The target was a putative quinol monooxygenase from Clostridiaceae, or possibly one domain of it. Its binding site spanned a helical surface and the neighboring strands, with a hydrophobic center and a rim rich in glutamates and lysines.

The target sequence: MLTVVAKAIVKEEKIEEFKKYADEIIKETRKEEGNISYNLYEDSKNSNILTFIEFWRSEEDLQKHFNSKHFKEILPKMGELQKSETEINIYKEIR

The starting design, an 86-residue minibinder: MKLSKEERIERLKRAADLLSKKNEELKDRAEEFKDDPEALEEAKEEAKELVKKKLMKGVSEEEAEKLMRNVFYTYDKIFTFFFLSQ

Co-folded model of the target and the binder:
């Protein structure tokens, strides 16, 4: 099982637009057979810091996600709304 | 040339698609890079330059770098993860 943490620092005036695109990618991603969960979180102190925390069944399934139409189409739309690159970290569960 | 928001998004979508294909090609060539990590980094940079030149035609080098930053970072992170998993 893999955990993906994807943190975005969003332009303050674009938070609602970012959440709209997030709803779209969440909807499509949850249809993927290898997706265990896919949720967006708001930093408790900074409403413009929005983080996806994702659980994937396998590396193969995560690779399919990164090659999917919805990932490729929506990533640029969300990126335009961010102050900087999405910080992506990928973990294996070891305990 | 000034790009509309819609045209920027379309070019970035195509960039993500093309870069993912280029990264698969690099992964298939893993034997060539086995003992030469500098060659791998050069090939990765060459792929990014080709994608930028193809899809950001008419855009200044500085603006193209800013527009492509998130796509480049994302797919570099993806490539590194899956390449090291081999």

All structures and outcomes here were computed, and none was tested in the lab.

At the start, the binder's first helix formed salt bridges along the rim, while its third laid aromatic side chains against target residues including Phe66, Phe71 and Ile90. Each design was built on and compared with the best so far, called the reference.

The sequence containing K13L and R69G was predicted to bind far more loosely. Binder Lys13, in helix 1, had formed a salt bridge with target Glu73, and binder Arg69, in helix 3, another with target Glu85. Without them, the binder could not be placed reliably. Losing two charge pairs was a plausible cause, though neither change was tested alone.

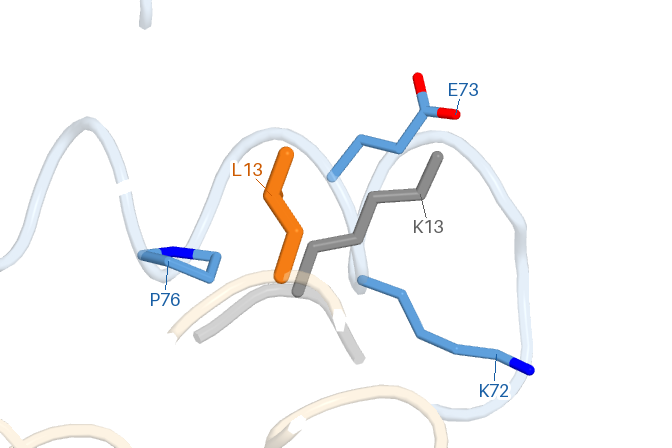
K13L beside target Lys72, Glu73 and Pro76, with the old side chain in gray, the new one in orange and target residues in blue. Here and below, any dashes link polar atoms that lie close in one sampled model; the text follows the consensus of the predictions, so the two can differ.

I'd call A16V about neutral for predicted binding. In helix 1, valine rested against target Lys72 just as alanine had, and nearby packing shifted in both directions. The site seemed to tolerate a little more bulk, and the starting design remained the reference.

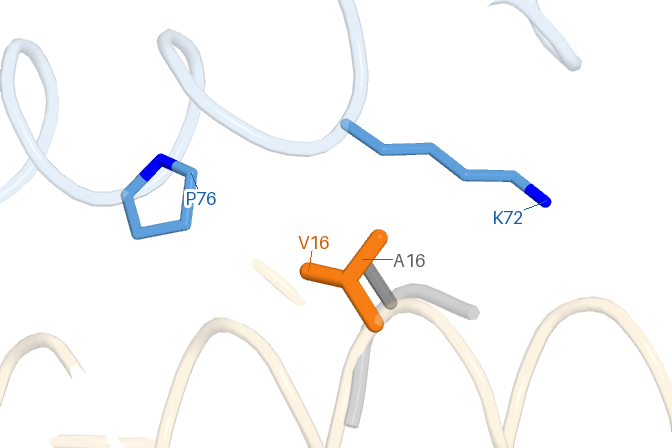
A16V beside target Lys72 and Pro76.

The binder was next changed by Y75R and S85G, and what followed for modelled binding was severe impairment. In helix 3, Tyr75 had touched target Phe71 and hydrogen-bonded to the backbone of target Phe66, while Ser85 had hydrogen-bonded to target Glu59. No dependable bound arrangement remained. A charge beside the hydrophobic center, a helix-loosening glycine, or both could have been responsible.

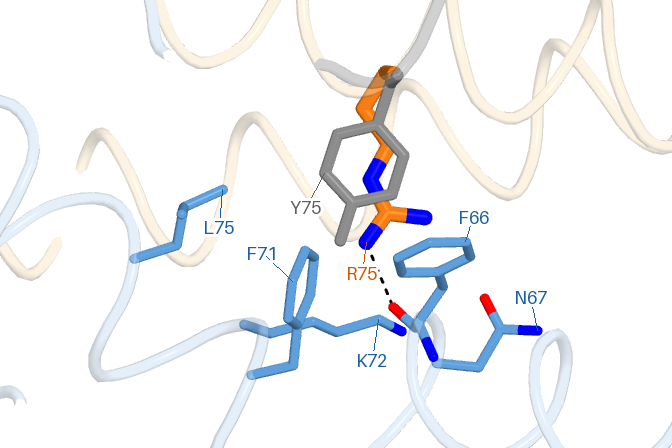
Y75R among target Phe66, Asn67, Phe71, Lys72 and Leu75.

Given A16V and N23H, the model expected improved binding, and this design became the reference. Binder Val16 again met target Lys72, while position 23, also in helix 1, made no consistent target contact before or after. Since A16V alone had been neutral, the histidine seemed to make the difference, at least alongside valine, but the contacts did not show how.

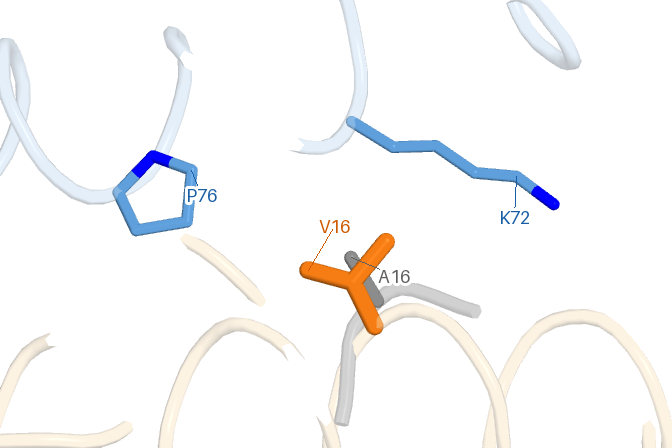
A16V with target Lys72 and Pro76.

The sequence containing K13R and M68L bound more tightly in the prediction, and both changes were kept. In the reference, binder Lys13 only grazed target Glu73 and Pro76, whereas arginine lay against Glu73 and formed a salt bridge. Its longer reach may have helped. Position 68, in helix 3, had no lasting target contact either way, but a contribution from leucine could not be excluded.

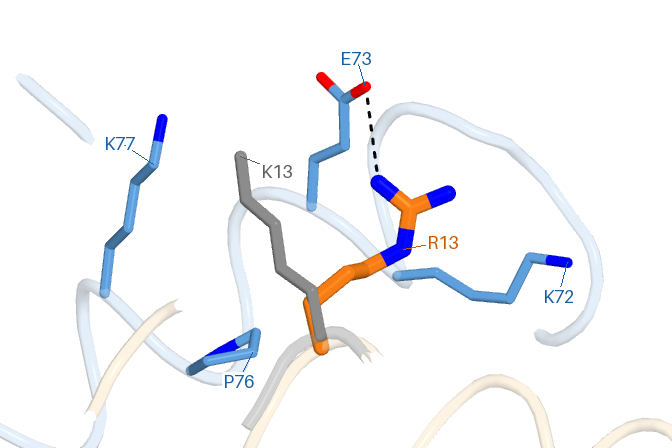
K13R near target Lys72, Glu73, Pro76 and Lys77.

I'd call K54Q a winner for predicted binding, and it joined the reference. Neither side chain at this helix 2 position engaged the target steadily. Elsewhere, binder Tyr75 gained packing with target Leu75, and binder Ser85 a hydrogen bond to target Glu59, while binder His23 and Glu24 let go of target Gln63 and Asn67. The benefit was presumably indirect.

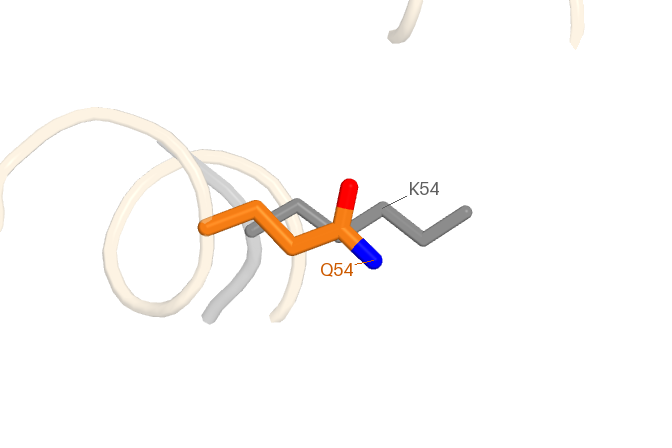
K54Q, with no target residue near enough to draw.

The next changes were R69E and K77D, and the computed result was sharply impaired binding. In helix 3, Arg69 had leaned on target Glu85, and Lys77 had both packed against target Ile88 and hydrogen-bonded to its backbone. The new design found no convincing placement. Turning two positive side chains negative near an acidic part of the target probably introduced repulsion.

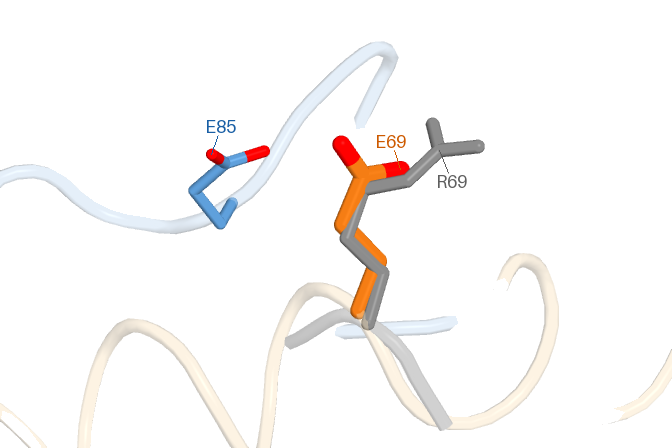
R69E next to target Glu85.

With R8N and Y73H, binding was expected to diminish. In helix 1, Arg8 had made a salt bridge with target Glu80, and the shorter, neutral asparagine held no regular contact. In helix 3, Tyr73 had rested on target Glu85 and Thr86; histidine kept the former contact and hydrogen-bonded to the latter's backbone. The lost salt bridge looked the likelier cost, though the changes were never separated.

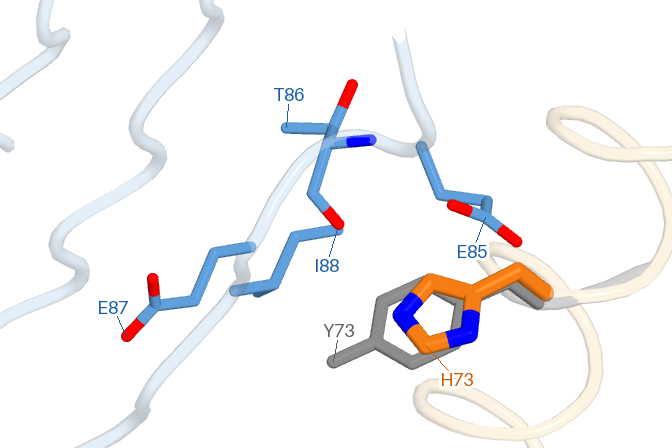
Y73H alongside target Glu85, Thr86, Glu87 and Ile88.

The sequence containing R13M was predicted to hold the target much more loosely. Binder Arg13 had packed against target Lys72 and Glu73, and methionine touched Glu73 and Pro76 instead. Although this reference showed no salt bridge there, the result suggested that a positive, polar tip suited the charged rim better than a hydrophobic one.

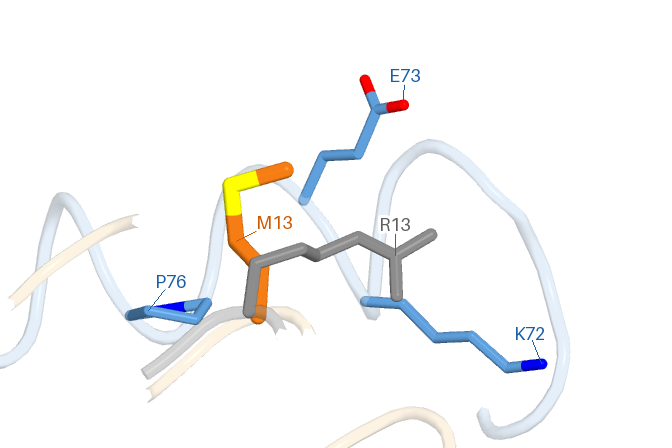
R13M beside target Lys72, Glu73 and Pro76.

I'd call R13H with F81R a heavy loser for modelled binding. Binder His13 retained contact with target Lys72 and Glu73, though it would be mostly uncharged. In helix 3, Phe81 had covered target Leu2, Glu59 and Ile90; arginine kept Ile90 and formed a salt bridge with Glu59 but lost Leu2. Binder Lys5 also came close to the like-charged target Lys14. Whichever change did the damage, the new charge pair did not offset it.

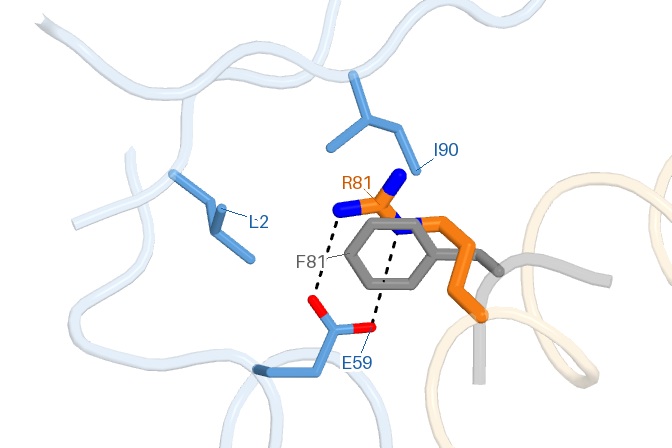
F81R among target Leu2, Glu59 and Ile90.

The binder was then changed by V16D, and a steep fall in predicted binding followed. Valine had sat against target Lys72, so aspartate might have offered that lysine a partner, yet no trustworthy complex emerged. A likely reason was the cost of partly burying a charge near target Phe71 and Leu75, compounded by aspartate's poor fit in helices.

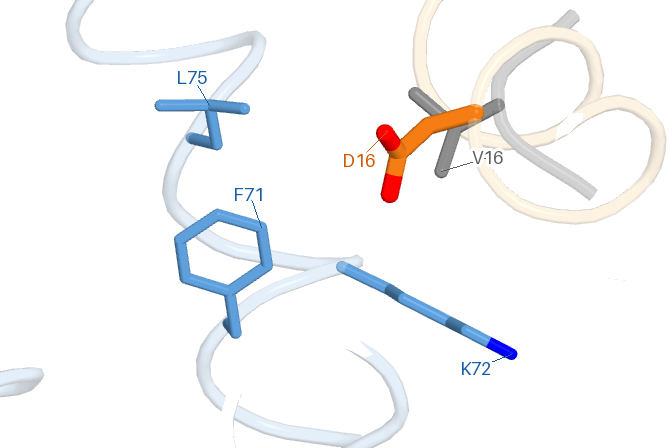
V16D near target Phe71, Lys72 and Leu75.

Given V16Y, the model expected greatly diminished binding. Where valine met only target Lys72, tyrosine also reached Phe71, Leu75 and Pro76. However, binder Thr74 and Tyr75 both lost target Leu75, and binder Leu12 lost target Glu80. The large ring may have displaced its neighbors from a space that suited alanine or valine.

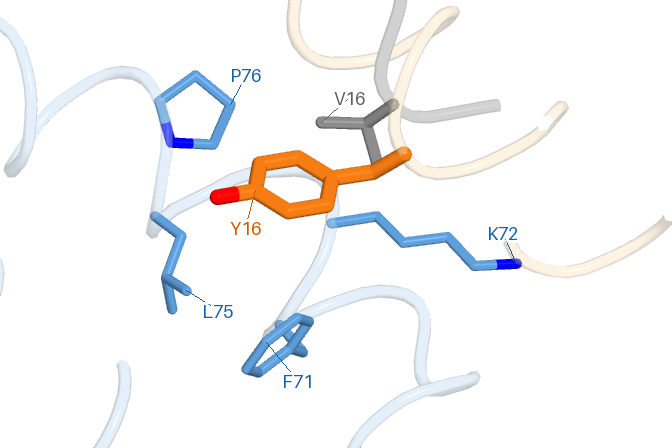
V16Y among target Phe71, Lys72, Leu75 and Pro76.

The sequence containing K27L was computed to bind more tightly and became the reference. Lysine and leucine alike only brushed target Gln63, so contacts did not explain the gain. Leucine favors helices and might have steadied helix 1.

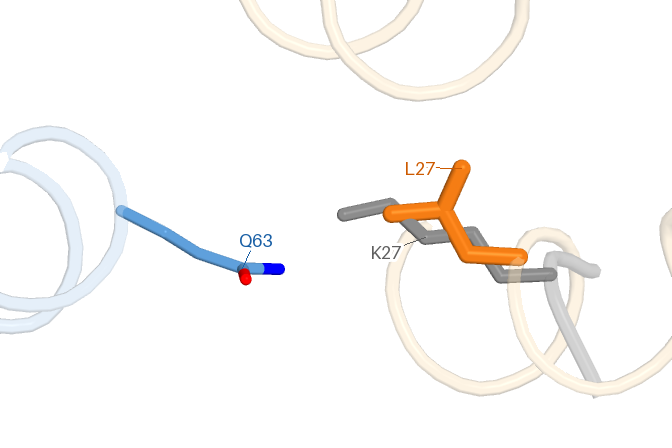
K27L near target Gln63.

I'd call T74I a loser for predicted binding, by a wide margin. In helix 3, Thr74 had nestled against target Leu75 and Ile88. Isoleucine kept Leu75 but traded Ile88 for Thr86, and neighboring binder Tyr75 lost its hold on target Leu75. Even in this hydrophobic spot, fit appeared to matter more than added greasiness.

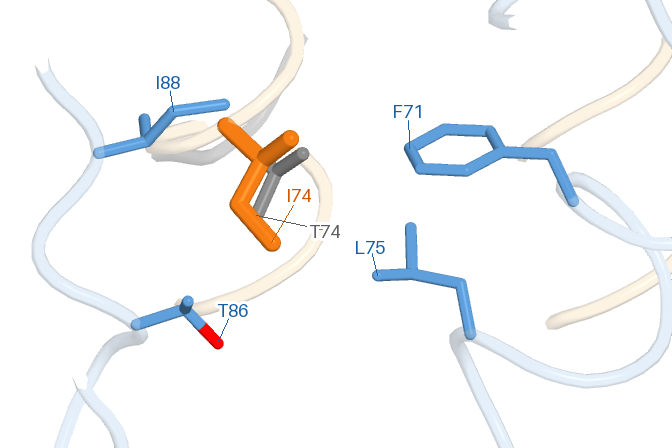
T74I among target Phe71, Leu75, Thr86 and Ile88.

Changing the binder by L12M brought a large impairment in modelled binding. In helix 1, Leu12 had spanned target Pro76 and Glu80, while methionine met only Pro76. Binder Arg13 also slipped off target Lys72. Branched leucine perhaps filled this surface better than a slender, flexible chain.

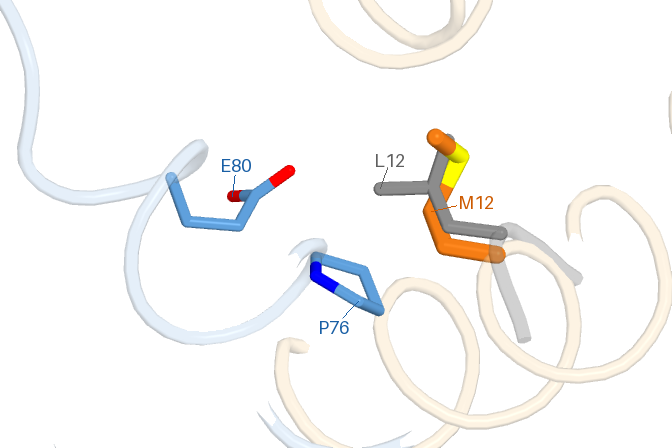
L12M beside target Pro76 and Glu80.

With S20G, the model expected far weaker binding. Binder Ser20 had hydrogen-bonded to target Lys72, whereas glycine merely skimmed target Asn67. Binder Leu12, Arg13 and Tyr75 also lost some packing. The missing hydroxyl and a more flexible helix 1 could both have contributed.

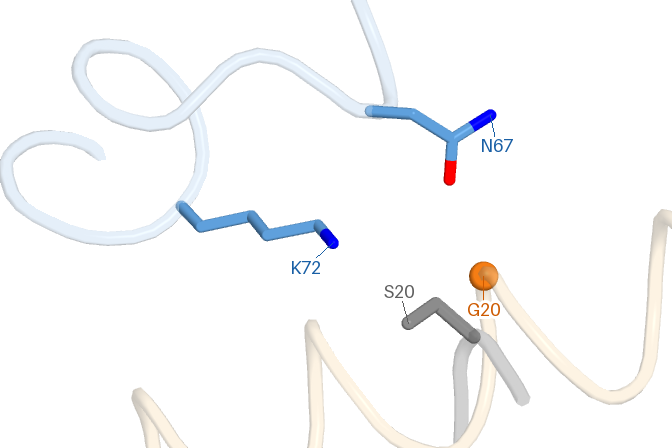
S20G near target Asn67 and Lys72.

The best design overall carried K13R, A16V, N23H, K27L, K54Q and M68L, and its predicted binding was far better than that of the starting design.

Its sequence: MKLSKEERIERLRRAVDLLSKKHEELLDRAEEFKDDPEALEEAKEEAKELVKKQLMKGVSEEEAEKLLRNVFYTYDKIFTFFFLSQ

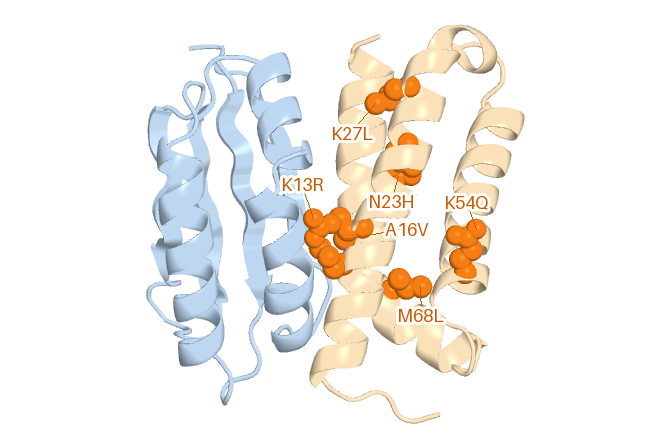
The final complex, with the target in pale blue, the binder in pale orange and side chains that differ from the start as orange spheres.

Against this target, the predictions favored two helices with complementary jobs. Binder helix 3 covered the hydrophobic center, with compact Thr74 against target Leu75 and Ile88, and large Tyr75, Ile78, Phe81 and Phe82 over target Leu75, Phe71, Phe66, Leu62, Leu2 and Ile90. Binder Asn70 and Lys77 hydrogen-bonded to the target backbone. Helix 1 followed the rim, where the favored choices were branched leucine at position 12, a small nonpolar residue at 16 and hydrogen-bonding serine at 20. Positive binder residues Lys5, Arg8, Arg13 and Arg69 faced target Glu17, Glu80, Glu73 and Glu85, although only Arg13 was tested by itself.

The predictions argued against removing or reversing those charges, putting new charges near the hydrophobic center, crowding positions 16 and 74, or placing glycine in the contacting helices. They favored preserving that close fit and exploring positions with little direct target contact, since every improved design included a change at one.